# Minibinder variants against the exodeoxyribonuclease 7 small subunit

The target is the exodeoxyribonuclease 7 small subunit from Mycobacterium bovis, and the binder is a minibinder of 64 residues.

Target sequence: MVCDPNGDDTGRTHATVPVSQLGYEACRDELMEVVRLLEQGGLDLDASLRLWERGEQLAKRCEEHLAGARQRVSDVLAGDEAQNG

Starting binder sequence: SFDERVARFVRIFRKKKKIKEHAGEETAESTRLLARAARIVAKLLPPSSEGRRELAEVANEILQ

The site on the target is mostly helical. Leu31, Met32, Val35, Leu38, Leu45, Leu49, Trp52 and Ala59 form a nonpolar surface, bordered by charged residues that include Arg28, Glu39, Asp46, Glu53, Glu56 and Glu63. The binder has three helices. Helix 1 follows the target from Leu45 to Glu63, helix 2 meets both that stretch and the one from Tyr24 to Glu39, and helix 3 reaches target Trp52.

All structures here are predictions, and each verdict on binding comes from computing how favorable the modelled interface is, with nothing measured in the laboratory. Each step makes a mutation in the current lead, the best binder so far, and is judged against it.

## Step 1: Leu45Met

Leu45Met, in the loop after binder helix 2, ranks lower than the starting design. The binder's leucine only grazes the target's own Leu45, yet with methionine the binder can no longer be placed reliably on the target. So light a contact does not explain the result. The leucine stays.

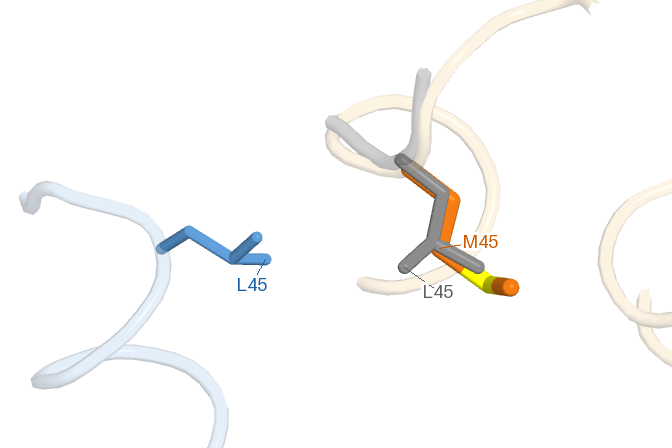
Binder Leu45Met beside target Leu45, with the old side chain in gray, the new one in orange and the target in blue. Dashes in these pictures mark polar contacts in a single prediction; a bond that most other predictions lack is treated as absent in the text.

## Step 2: Phe2Ala

Phe2Ala, at the start of helix 1, is predicted to be harmless. The phenylalanine ring rests against target Leu45 and Leu49, whereas alanine just brushes Leu49. Other contacts shift, with binder Val6 meeting target Trp52 as binder Phe13 leaves it. The ring seems dispensable here, but removing it brings no advantage, so the starting design remains the current lead.

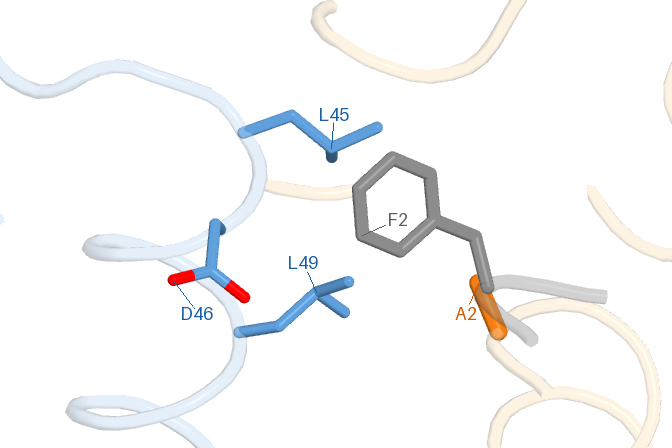
Binder Phe2Ala with target Leu45, Asp46 and Leu49.

## Step 3: Ala38Trp

Ala38Trp, in helix 2, is predicted to be harmful. The alanine's methyl group lies against target Trp52, and the tryptophan variant yields no trustworthy model of the complex. A likely reason is that a second bulky ring cannot fit where the helices approach so closely. The mutation is dropped.

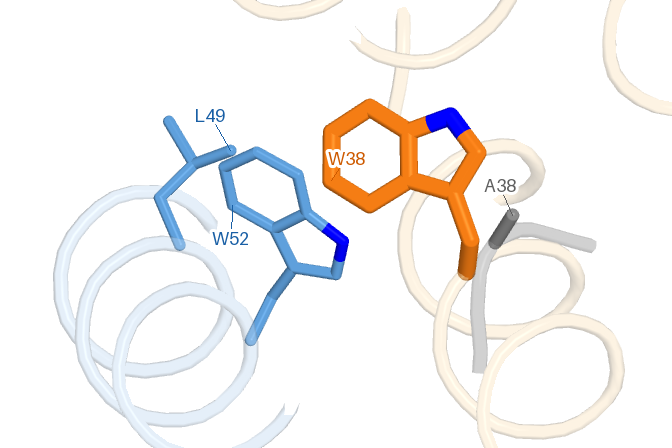
Binder Ala38Trp with target Leu49 and Trp52.

## Step 4: Ala38Arg

Ala38Arg, at the same position, also ranks lower. Alanine's contact with target Trp52 again gives way to an uncertain binding arrangement. Arginine is flexible and charged while tryptophan is rigid and aromatic, so their shared outcome suggests that size is the problem. The binder keeps Ala38.

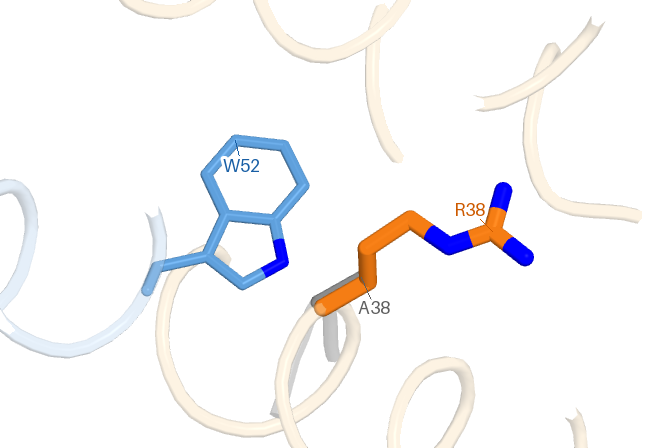
Binder Ala38Arg next to target Trp52.

## Step 5: Leu33Ala

With Leu33Ala, in the middle of helix 2, the ranking hardly moves. Leucine covers target Leu31, Met32 and Val35, and alanine still reaches Leu31 and Met32. Nearby, binder Glu26 gains a hydrogen bond to target Tyr24 and a salt bridge to target Arg28, which may offset the lost nonpolar surface. The current lead is unchanged.

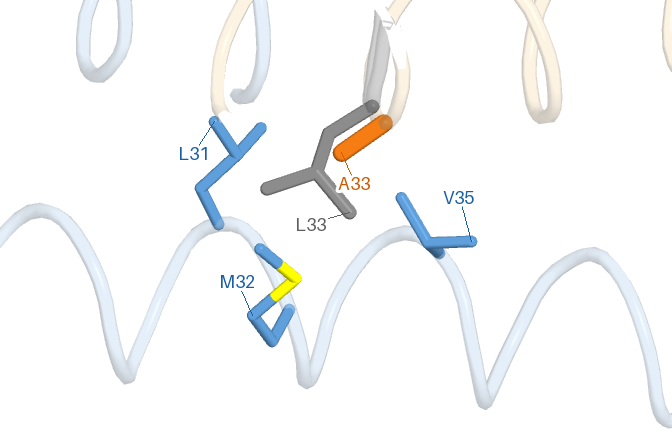
Binder Leu33Ala with target Leu31, Met32 and Val35.

## Step 6: Ile40Asn

Ile40Asn, toward the end of helix 2, ranks level with the current lead and is not kept. Asparagine sits against target Leu38 and Glu39, just as isoleucine does. This position lies where nonpolar surface meets a charged border, which may be why a polar amide is tolerated.

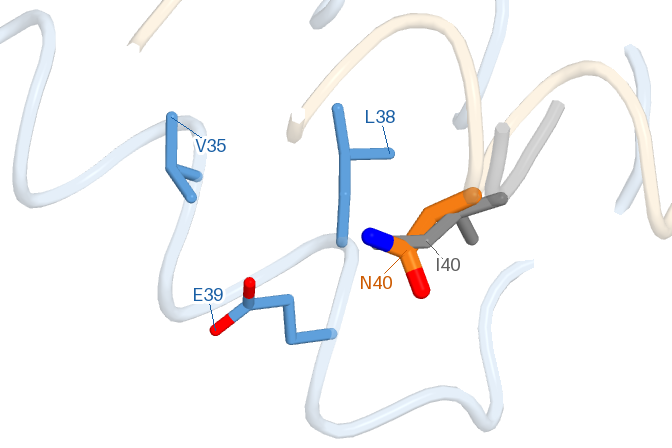
Binder Ile40Asn with target Val35, Leu38 and Glu39.

## Step 7: Ser30Ile

Ser30Ile, in helix 2, is predicted to be helpful. The small, polar serine makes only glancing contact with target Leu31, Ala59 and Glu63. Isoleucine settles among target Arg28, Leu31, Ala59 and Cys62, touching both helical stretches of the site.

The likely explanation is that a branched hydrocarbon fills a largely nonpolar hollow that serine leaves open. Even arginine can line such a hollow, since its charge sits at the end of a carbon chain. The gain comes although binder Phe13 loses touch with target Trp52, and binder Thr27 with target Glu63. This variant becomes the current lead.

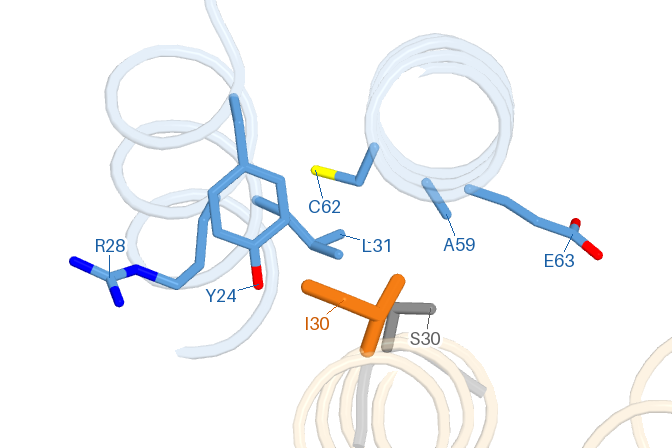
Binder Ser30Ile among target Tyr24, Arg28, Leu31, Ala59, Cys62 and Glu63.

## Step 8: Lys16Ala

Lys16Ala, in helix 1, ranks lower than the new lead. Lysine forms a salt bridge with target Glu63, while alanine has no lasting contact with the target. Losing a positive charge beside this acidic border plausibly accounts for the drop, although contacts around target Trp52 also rearrange. The binder retains Lys16.

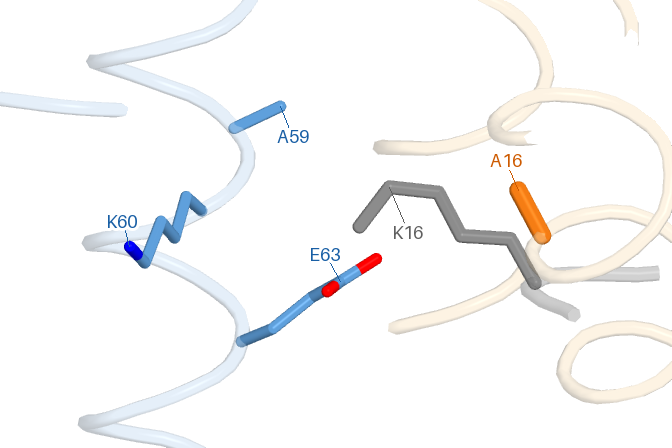
Binder Lys16Ala with target Ala59, Lys60 and Glu63.

## Step 9: Ala37Gly

Ala37Gly, in helix 2, ranks higher. Both alanine and glycine merely skim target Val35, Leu38 and Trp52, so the local contacts do not explain the gain. Elsewhere, binder Phe13 returns to target Trp52 and binder Thr27 to target Glu63.

Glycine usually costs a helix some stability, but removing a methyl group might let this one settle better against the target. The current lead now carries Ser30Ile and Ala37Gly.

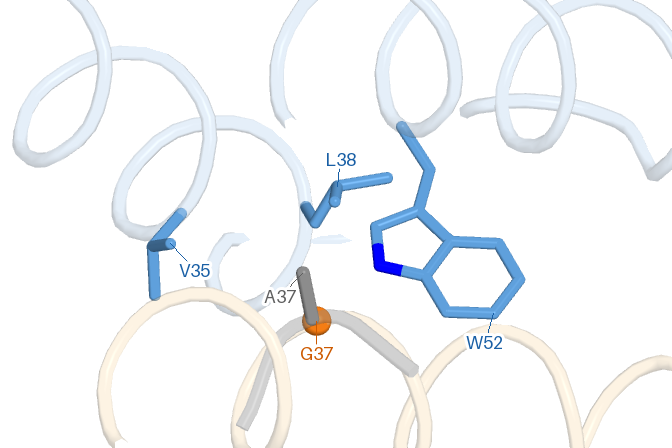
Binder Ala37Gly facing target Val35, Leu38 and Trp52.

## Step 10: Ile40Ala

The prediction for Ile40Ala, in helix 2, is neutral. Even the short alanine maintains isoleucine's contacts with target Leu38 and Glu39. Together with the asparagine variant, this suggests that position 40 demands neither bulk nor a strictly nonpolar side chain. The current lead keeps its isoleucine.

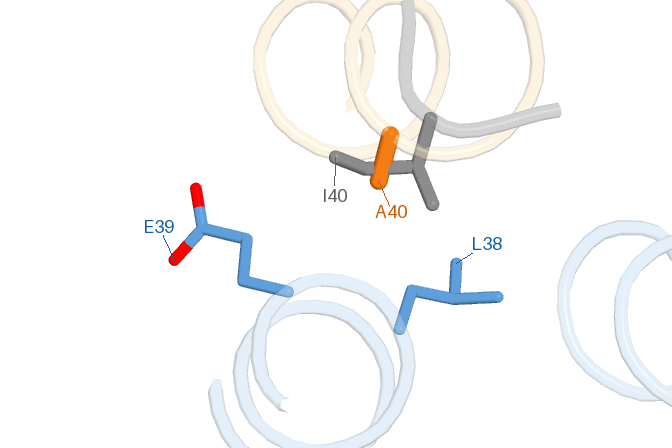
Binder Ile40Ala with target Leu38 and Glu39.

## Step 11: Phe9Met

Phe9Met, in helix 1, ranks far higher than the current lead. Phenylalanine lies across target Trp52, Glu53 and Glu56, whereas methionine engages Trp52 alone. Binder Leu34 also comes to rest against that tryptophan, while binder Leu55 loses contact with it.

A flexible methionine may fit the tryptophan ring better than a rigid phenyl group does, and may avoid crowding the glutamates, which favor water or positive partners. Touching more residues is evidently not always better. Phe9Met joins Ser30Ile and Ala37Gly in the current lead.

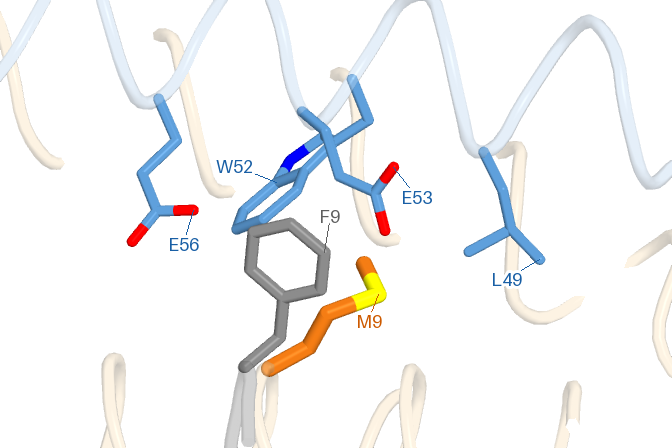
Binder Phe9Met with target Leu49, Trp52, Glu53 and Glu56.

## Step 12: Leu33Met

Leu33Met, in helix 2, leaves the ranking about where it is. Methionine keeps leucine's contacts with target Leu31 and Met32 but lets go of Val35, as alanine did. Binder Glu26 again picks up a hydrogen bond to target Tyr24. These exchanges appear to balance, and the mutation is not carried forward.

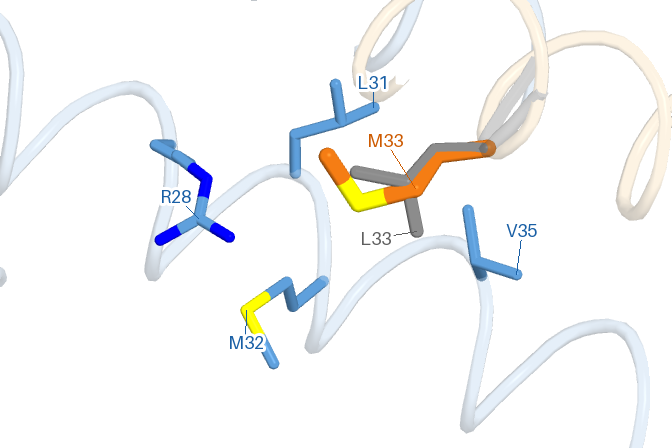
Binder Leu33Met with target Arg28, Leu31, Met32 and Val35.

## Step 13: Leu34Met

One residue further along, Leu34Met is predicted to be harmless. Leucine lies against target Trp52, Gly55, Glu56 and Ala59, and a backbone hydrogen bond links it to Trp52. Methionine preserves all of this except the contact with Gly55. A nonpolar side chain of similar size seems to do the same job, and the current lead stands.

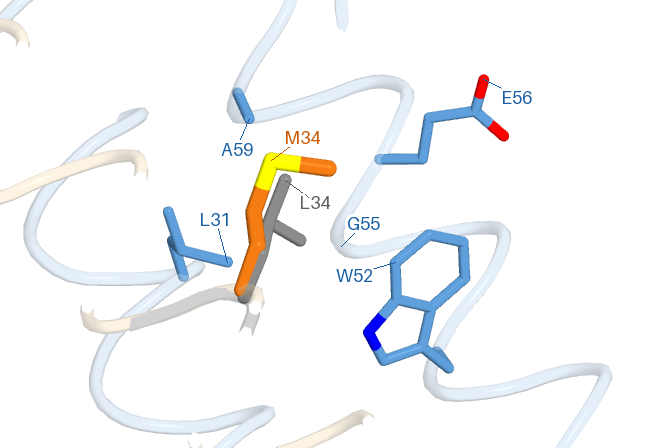
Binder Leu34Met with target Leu31, Trp52, Gly55, Glu56 and Ala59.

## Step 14: Arg5Lys

Arg5Lys, in helix 1, ranks about the same as the current lead. Arginine forms salt bridges with target Asp46 and Glu53 and leans on Leu49, while lysine retains only the Leu49 contact. The bridges may contribute little, as is common near solvent, or a new hydrogen bond from binder Thr31 to target Glu63 may compensate. Both side chains are positive, so the need for the charge itself is untested. Arginine stays.

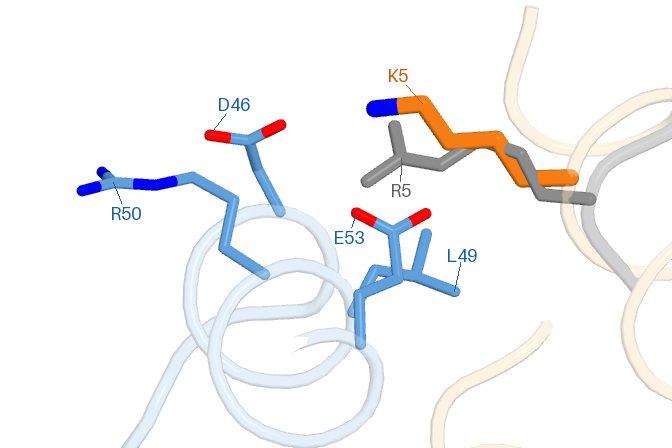
Binder Arg5Lys with target Asp46, Leu49, Arg50 and Glu53.

## Step 15: Leu33Tyr

Leu33Tyr, in helix 2, is predicted to be neither helpful nor harmful, and is not adopted. Tyrosine covers target Leu31, Met32 and Val35 as leucine does, so there appears to be room for a ring. The salt bridge between binder Lys16 and target Glu63 disappears without a net penalty, a caution that the lysine's value may not rest on that pairing alone.

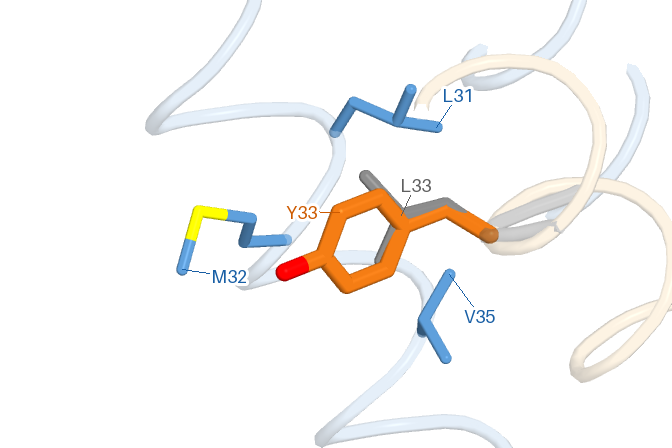
Binder Leu33Tyr with target Leu31, Met32 and Val35.

## Step 16: Ile30Asp

Ile30Asp, in helix 2, ranks lower. Aspartate forms a salt bridge with target Arg28 and still touches Leu31, but it gives up isoleucine's contacts with target Ala59 and Cys62. The new charge pair probably cannot repay the cost of underfilling the hollow and drawing a carboxylate out of water. This agrees with isoleucine's advantage over serine, and the binder keeps Ile30.

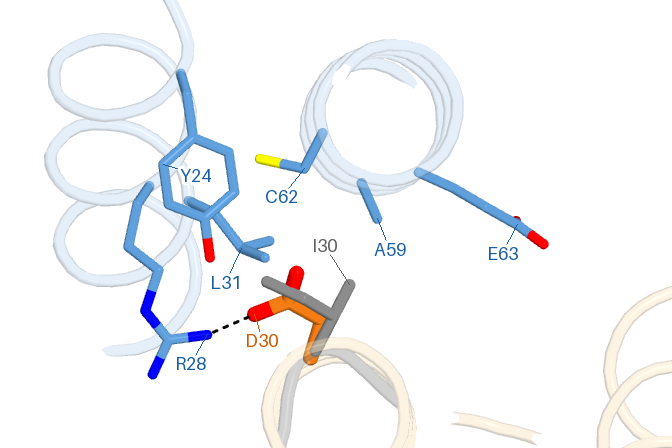
Binder Ile30Asp among target Tyr24, Arg28, Leu31, Ala59, Cys62 and Glu63.

## The final design: Phe9Met, Ser30Ile and Ala37Gly

The best design overall is the lead from step 11. It ranks far higher than the start, and its interface is predicted with confidence.

Final binder sequence: SFDERVARMVRIFRKKKKIKEHAGEETAEITRLLARGARIVAKLLPPSSEGRRELAEVANEILQ

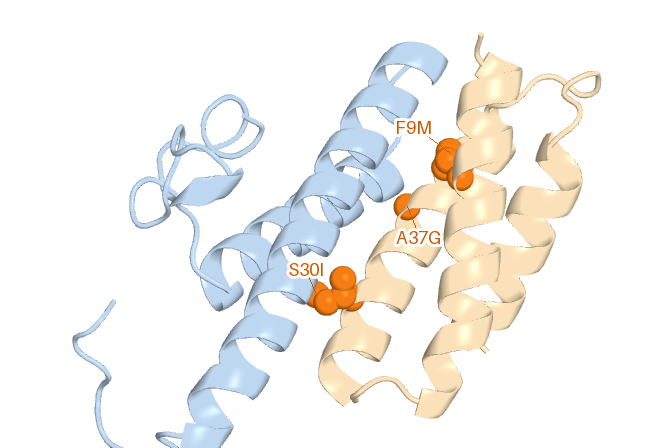
The whole final complex, with the target in pale blue, the binder in pale orange and the side chains that differ from the start as orange spheres.

## What this target wants from a binder

The predictions favor a closely fitted nonpolar core around target Trp52, which binder Met9, Ile12, Phe13, Leu34 and Ala38 surround in the final model. Methionine is strongly preferred to phenylalanine at position 9, and either leucine or methionine serves at 34. Small residues are favored where helix 2 passes the tryptophan, with glycine at 37 and alanine at 38. The hollow lined by target Arg28, Leu31, Ala59 and Cys62 favors nonpolar isoleucine at binder position 30.

Along the target's acidic border, the final model pairs binder Arg5 with Asp46 and Glu53, Arg8 with Glu56, Lys16 with Glu63, and Arg36 with Glu39. The predictions support keeping lysine at 16 and accept arginine or lysine at 5. Binder positions 2, 33 and 40 are forgiving, and each tolerates alanine when changed alone.

The changes to avoid in the binder, according to the predictions, are a bulky residue at 38, a small polar or acidic one at 30, trimming Lys16 to alanine, and replacing the loop's Leu45 with methionine.